Scientist: The target is the RRM domain of human SR-related and CTD-associated factor 4: TTLWVGQLDKRTTQQDVASLLEEFGPIESINMIPPRGCAYIVMVHRQDAYRALQKLSRGNYKVNQKSIKIAWALN

The starting antibody Fv, numbered sequentially along each chain (heavy, HC; light, LC), is: VH: QVQLVQSGAEVKKPGASVKVSCKAFGYTSEKTDMHWVRQAPGQGLEWVGWIGGFSGKANYAQKFQGRVTMTRDTSISTAYMELSRLRSDDTAVYYCARLISGDGLRFIWGQGTMVTVSS VL: DIQMTQSPSSVSASVGDRVTIACRASESVDDRLNWYQQRPGKAPQLLIYAASNLKSGVPSRFSGSGSGTDFTLTINSLQPEDFATYYCQQDFSRRLTFGGGTKLEIK

The predicted pose of the binder on its target:
């Protein structure tokens, strides 16, 4: 199950997105989409993705001083 | 098959620092986290910290905060743990461990590095 | 951090016996519980991952069960090579924690 993180500042790097999610578990892949200000992340464990979504969707989390959104990818 | 090979044993005096290396061989991604765990003689296993595979950022157990630094050099597939202001109770075998994805999520371990701190 | 409490700290048993070792987590770790065997002078070796899955090459006399906070390692029909120290370890959190160990000694 793939996570989508959006509203990324144009300076946001893969390492910045990784720092947000690595606390919840190991990451399989990160696909940065700079023109759209978003990234797709696959966690190694499905349950880590679920926990990340639950926690990060409830707070006012920021990356590079910009509030982010997180959701399940719909593609 | 993935293998982790650590640097050799070290003997240090109290107050010194030690830097242990852990080189990965095989088809492993530098993007996978590296953990460090130690075991004092006759004691249990104690987690020291980890360095993130994607971020390159380290996170340490509270006990070691301020004395340990974890780094990596992805160009040579090597992770490092440096422990400073050594005390006699830092005498232990230090292991690196890396998470391998595939047939279940499993840690593989290096062979261990004995660090002896004595005056 | 998630505290792992392992019991008993030691057990004395005979070849052929059935031994059960318990591990309790201070909060749920789902099924993210691993068991290691460590022989004197050797690195720990993985026996069981994700609570109940035997690592390839591990004899079937080893089994694991549990989820959430309470986990059990069972060794059926002990063999001489099974006398070692056993550790549980959670990887639910990136901040790994280990049980205190259970030393299995020959009676």
């Amino acid at each position: 199950t793939t996570l989508w993180v959006g509203q990324l500042d144009k300076r946001t790097t893969q390492q910045d997105v990784a720092s947000l999610l690595e606390e919840f578990g190991p990451i399989e892949s990160i696909n940065m989409i700079p023109p759209r200000g978003c990234a797709y992340i696959v966690m190694v464990h499905r349950q880590d993705a679920y926990r990340a979504l639950q926690k990060l969707s409830r707070g006012n989390y920021k990356v590079n001083q910009k509030s982010i959104k997180i959701a399940w990818a719909l593609n | 098959q993935v293998q982790l090979v650590q640097s050799g044993a070290e003997v240090k005096k109290p107050g010194a620092s030690v830097k242990v290396s852990c080189k990965a061989f095989g088809y492993t991604s530098e993007k996978t986290d590296m953990h460090w765990v130690r075991q004092a003689p006759g004691q249990g296993l104690e987690w020291v910290g980890w360095i993130g595979g994607f971020s390159g950022k380290a996170n340490y157990a509270q006990k070691f905060q301020g004395r340990v630094t974890m780094t990596r050099d992805t160009s040579i597939s090597t992770a490092y743990m440096e422990l400073s202001r050594l005390r006699s109770d830092d005498t232990a075998v230090y292991y690196c461990a890396r998470l391998i994805s595939g047939d279940g999520l499993r840690f593989i371990w290096g062979q261990g590095t004995m660090v002896t701190v004595s005056s | 951090d998630i505290q792992m409490t392992q019991s008993p700290s030691s057990v004395s048993a005979s070849v052929g016996d059935r031994v059960t070792i318990a591990c309790r987590a201070s909060e749920s770790v789902d099924d993210r519980l691993n068991w290691y065997q460590q022989r004197p002078g050797k690195a720990p070796q993985l026996l069981i991952y994700a609570a109940s899955n035997l690592k390839s090459g591990v004899p079937s006399r080893f089994s694991g069960s549990g989820s959430g906070t309470d986990f059990t390692l069972t060794i059926n029909s002990l063999q001489p090579e099974d006398f070692a120290t056993y550790y549980c370890q959670q990887d639910f959190s990136r901040r790994l924690t280990f049980g205190g160990g259970t030393k299995l000694e020959i009676k």

Colleague: All structures and binding effects here are computed, not measured.

Scientist: The first trial makes HC F to G at position 54, HC S to I at position 55 and LC R to K at position 94. What happens?

Colleague: HC F54 lies against target Q14 and I27 through I30, HC S55 meets target A18, and both hydrogen-bond to target E22. LC R94 covers target G25 and P26. The variant is far inferior by the score. It cannot be placed reliably, so contacts offer no explanation.

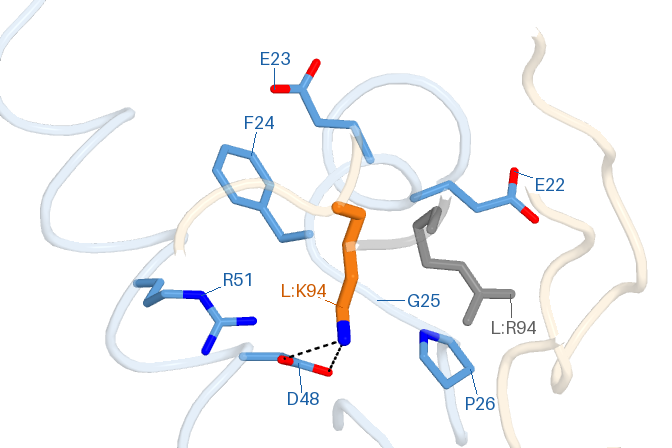
LC R to K at position 94 near target G25 and P26, with the old side chain gray, the new orange and the target blue. Throughout, dashed lines are the polar contacts of just the one model drawn; the discussion ignores those that don't recur across predictions.

Scientist: What about HC E to I at position 30 and S to R at position 101?

Colleague: HC E30 has no stable contact, while HC S101 grazes target E28 and V44. The predicted effect is positive, making this the parent sequence. HC R101 forms a salt bridge with target E28, HC I30 brushes target E28 and V44, and HC L105 gains packing against that valine. A more positive surface probably suits the glutamate, though neither replacement is tested alone.

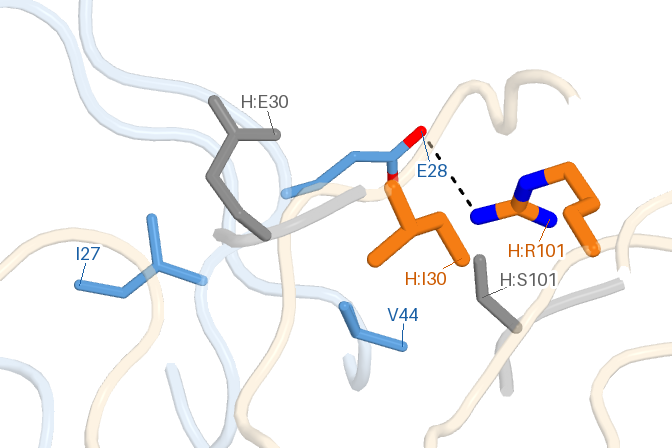
HC S to R at position 101 and E to I at position 30, near target E28 and V44.

Scientist: And HC L to Y at position 105 with LC R to L at position 94?

Colleague: HC L105 rests on target V44; LC R94, besides its packing, hydrogen-bonds to the backbone of target E22 and G25. The predicted effect is strongly negative. HC Y105 meets target H45 and hydrogen-bonds to Q47 and D48, while LC L94 contacts target E23. These gains may not repay the lost backbone bonds and packing.

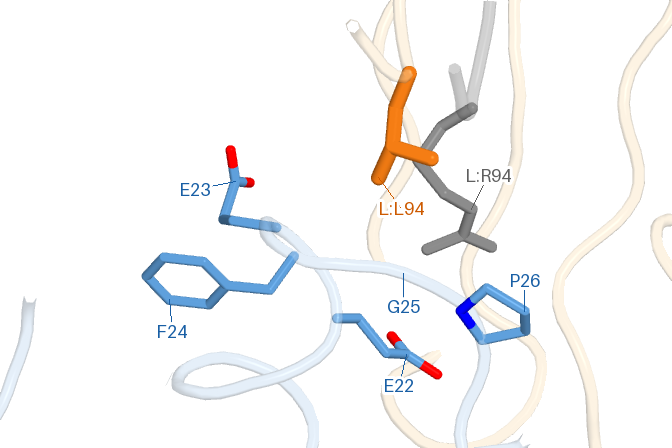
LC R to L at position 94, beside target E22 through P26.

Scientist: Next come HC R to N at position 101, HC L to P at position 105 and LC R to T at position 32.

Colleague: HC R101 pairs with target E28, and HC L105 touches target V44. LC R32 leans on target H45 and forms a salt bridge with D48. By the score, this is far inferior. The pose is uncertain, but removing charge partners and constraining a loop with proline could both hurt.

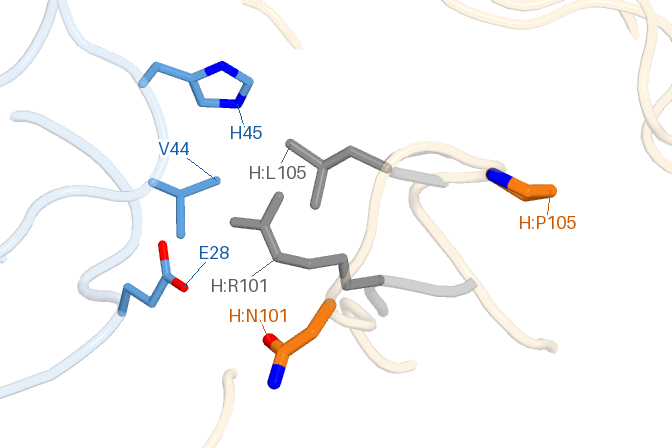
HC R to N at position 101 and L to P at position 105, overlaid on the earlier pose near target E28, V44 and H45.

Scientist: How about HC S to K at position 29, W to K at position 50 and K to H at position 57?

Colleague: HC W50 sits against target E22. HC S29 skims target E28, and HC K57 skims target S19 and E22. The predicted effect is large and negative, with no dependable structure. Losing the tryptophan's packing is one possible cause.

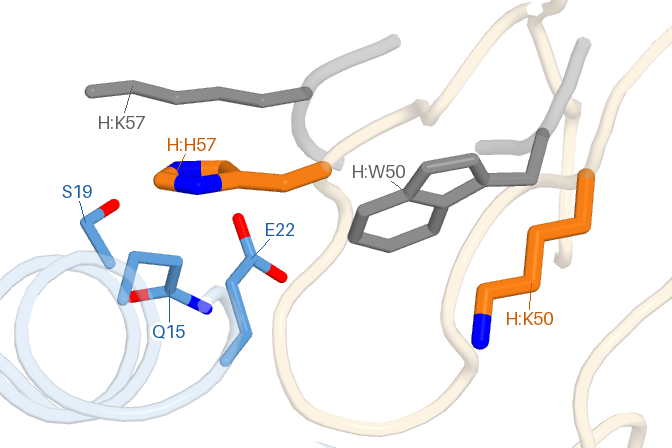
HC K to H at position 57 and W to K at position 50, overlaid on the earlier pose near target S19 and E22.

Scientist: Then HC I to T at position 30, HC T to V at position 32 and LC R to G at position 94?

Colleague: HC I30 lightly contacts target E28 and V44, HC T32 grazes target P26, and LC R94 holds the target backbone. This trial is far inferior by the score. Its geometry is unresolved, though glycine has no side chain to supply arginine's hydrogen bonds.

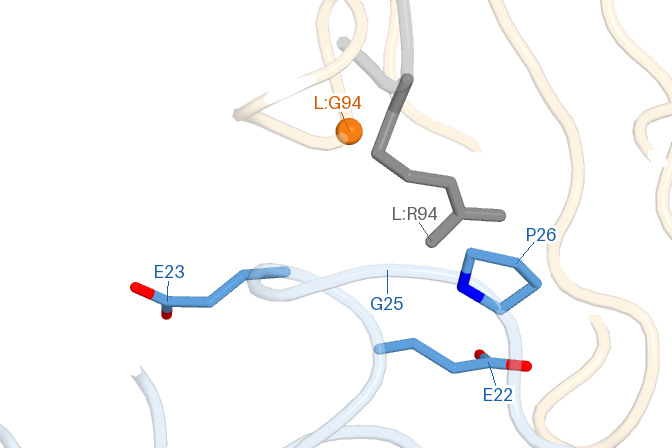
LC R to G at position 94, near target E22, G25 and P26.

Scientist: What follows from HC S to Y at position 55, LC R to I at position 32 and LC R to A at position 94?

Colleague: The serine hydrogen-bonds to target E22, and the arginines engage target D48 and the backbone at E22 and G25. The predicted effect is strongly negative. No trustworthy pose emerges; removing polar partners from this acidic surface plausibly contributes.

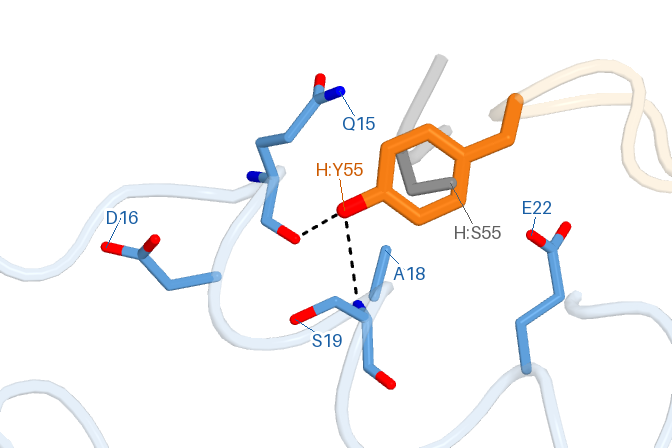
HC S to Y at position 55, near target A18, S19 and E22.

Scientist: And HC G to S at position 52 with LC R to K at position 32?

Colleague: HC G52 just reaches target E22, while LC R32 engages target H45 and D48. The result is inferior by the score. HC S52 hydrogen-bonds to target E22, but LC K32 lacks the salt bridge and only brushes target H45. HC W50 loses its packing, and LC R94 its bond to target G25. Charge alone may not substitute for arginine's reach.

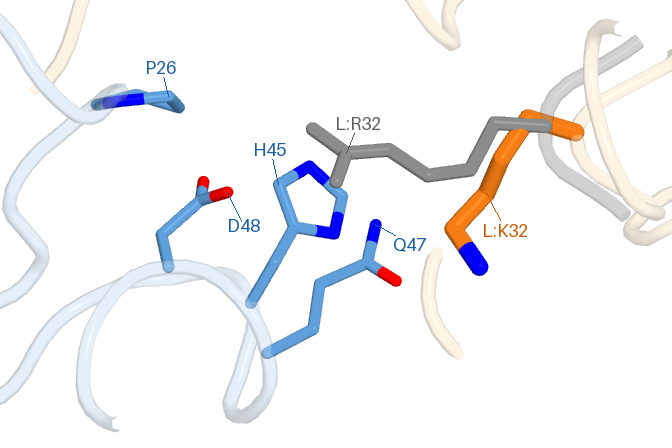
LC R to K at position 32, near target H45 and D48.

Scientist: What of HC T to I at position 32, HC D to S at position 33 and LC R to V at position 94?

Colleague: HC T32 skims target P26, HC D33 sits near the like-charged target E22, and LC R94 bonds to the target backbone. The variant ranks far inferior by the score. HC I32 makes no lasting contact, HC S33 grazes target E22, and HC positions 53 to 55 gain backbone bonds to it. However, LC V94 merely rests on target G25, and HC L105 leaves target V44. Those losses seem to outweigh any relief of repulsion.

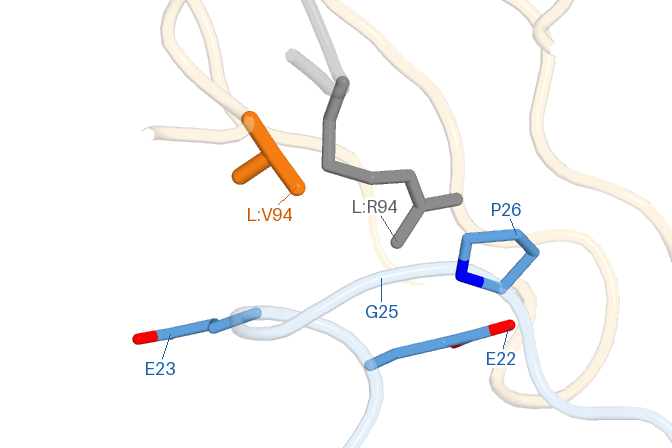
LC R to V at position 94, near target G25 and P26.

Scientist: Next are HC T to R at position 32 and R to Y at position 106.

Colleague: HC T32 has only that glancing contact with target P26, and HC R106 has no steady partner. This is superior by the score and becomes the parent sequence. HC R32 forms a salt bridge with target E28, while HC Y106 stays unengaged. The charge pairing is a plausible reason, but an indirect contribution from the tyrosine remains possible.

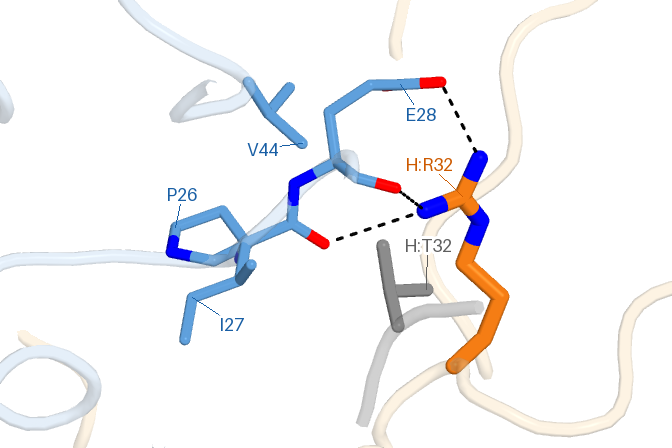
HC T to R at position 32, near target P26 and E28.

Scientist: How do HC K to N at position 31, HC R to Y at position 32 and LC R to T at position 94 fare?

Colleague: HC K31 brushes target Q14, HC R32 pairs with target E28, and LC R94 spans target E22, E23, G25 and P26. The predicted effect is negative. HC N31 gains a hydrogen bond to the target I27 backbone, but HC Y32 has no stable contact, LC T94 keeps only packing against target G25, and HC D33 again approaches target E22. Losing the arginines probably outweighs the gain.

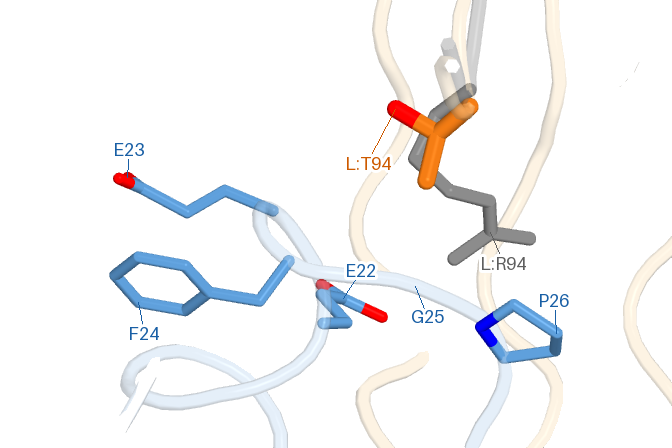
LC R to T at position 94, beside target E22 through P26.

Scientist: And HC W to R at position 50 with S to Y at position 55?

Colleague: Both original residues contact target E22, and the serine also meets target A18. The predicted effect is strongly negative. Without a reliable pose the cause is unclear, but adding arginine near a glutamate guarantees nothing.

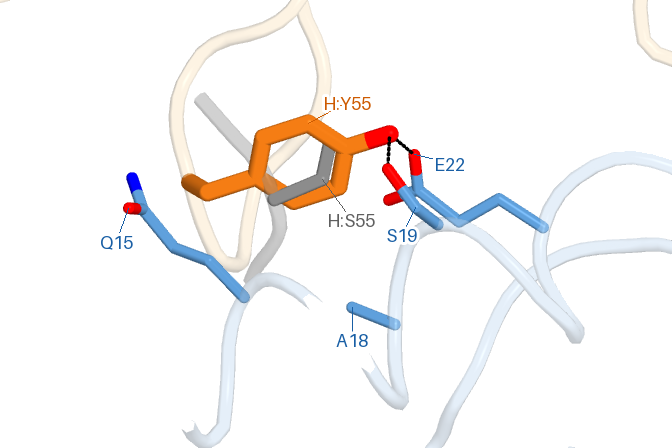
HC S to Y at position 55, near target Q15, A18 and E22.

Scientist: Suppose HC S to Y at position 55 comes with HC K to N at position 57?

Colleague: The serine contacts target A18 and E22; the lysine grazes target S19 and E22. This trial is far inferior by the score. HC Y55 lies against target Q15 and A18 and hydrogen-bonds to S19 and E22, and HC N57 also bonds to that glutamate. Yet HC W50 loses packing against target E22, as HC F54 does against target E28. The bulkier residue may displace its neighbours.

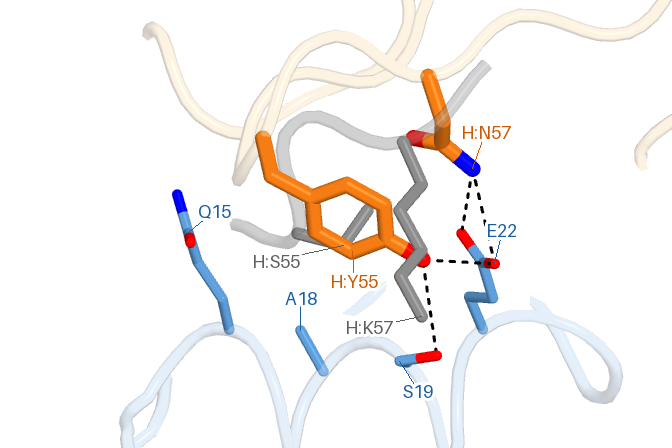
HC S to Y at position 55 and K to N at position 57, near target S19 and E22.

Scientist: What about HC D to L at position 33, HC S to Q at position 55 and LC R to T at position 32?

Colleague: HC D33 skims target P26, HC S55 meets target A18 and E22, and LC R32 engages target H45 and D48. A large negative effect is predicted. The placement is uncertain, so crowding and a lost salt bridge are only guesses.

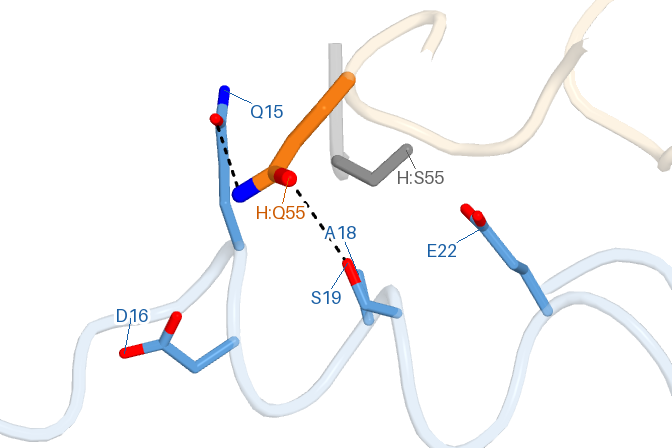
HC S to Q at position 55, near target A18 and E22.

Scientist: Then HC K to N at position 31, HC I to T at position 100 and LC F to G at position 92?

Colleague: HC K31 brushes target Q14, HC I100 has no regular partner, and LC F92 grazes target R51. The predicted effect is positive, and these replacements join the parent sequence. HC N31 meets target P26 and hydrogen-bonds to the I27 backbone, while HC I30 settles against target E28. Contacts at the other replaced positions are unchanged. A closer loop fit may help, though the same asparagine appears in an earlier, inferior combination.

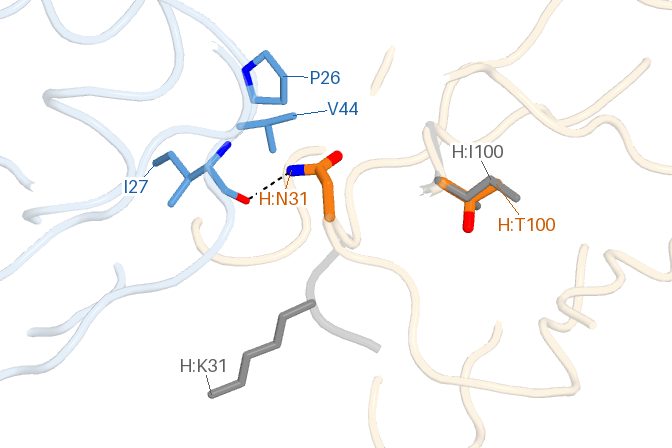
HC K to N at position 31 and I to T at position 100 near target P26 and I27, with the old binder overlaid on the new pose.

Scientist: And HC I to Y at position 30, HC S to N at position 55 and LC D to Y at position 31?

Colleague: HC I30 rests on target E28 and V44, HC S55 bonds to target E22, and LC D31 has no consistent contact. By the score, the variant is far inferior. Neither tyrosine engages steadily. HC N55 meets target Q15 and bonds to S19 and E22, and HC R32 regains a salt bridge to target E28 that the parent sequence lacks. But HC N31 and W50 lose their contacts, suggesting a poorer overall fit.

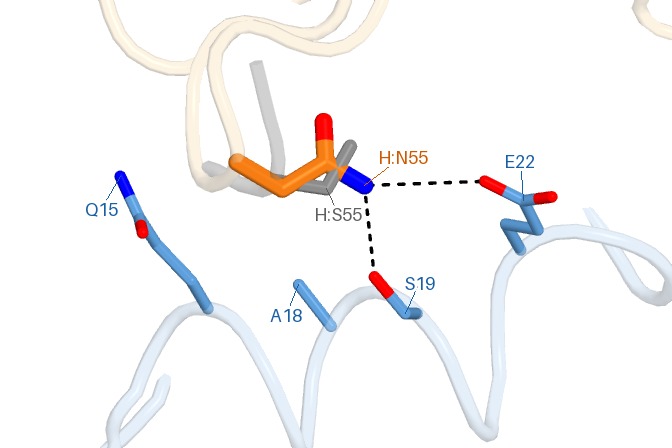
HC S to N at position 55, near target Q15, S19 and E22.

Scientist: Which design is best overall?

Colleague: The one carrying HC I30, N31, R32, T100, R101 and Y106 with LC G92. It is far superior to the start by the score, with a moderately confident predicted interface: VH: QVQLVQSGAEVKKPGASVKVSCKAFGYTSINRDMHWVRQAPGQGLEWVGWIGGFSGKANYAQKFQGRVTMTRDTSISTAYMELSRLRSDDTAVYYCARLTRGDGLYFIWGQGTMVTVSS VL: DIQMTQSPSSVSASVGDRVTIACRASESVDDRLNWYQQRPGKAPQLLIYAASNLKSGVPSRFSGSGSGTDFTLTINSLQPEDFATYYCQQDGSRRLTFGGGTKLEIK

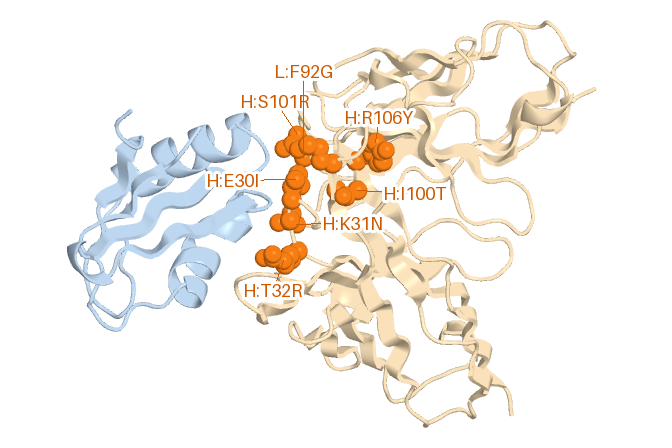
The final complex, with the target pale blue, the binder pale orange and side chains that differ from the start as orange spheres.

Scientist: What does this target want from a binder?

Colleague: The predictions favor arginines facing its acidic surface: HC R101 at target E28, LC R32 at target H45 and D48, and LC R94 along the target backbone from E22 to P26. LC D30 supplies the opposite charge for target R51.

They also favor aromatic packing from HC W50 on target E22 and HC F54 across target Q14 and I27 through I30. Aliphatic HC I30, L99 and L105 cover the target patch of P26, V44 and H45, while compact polar HC N31 and S55 hydrogen-bond to target I27 and E22, respectively.

Every trial combines replacements, so individual roles remain inferences. Still, the predictions argue against replacing LC R32 or R94, even with lysine, enlarging HC S55, or adding hydrogen bonds at the cost of existing packing.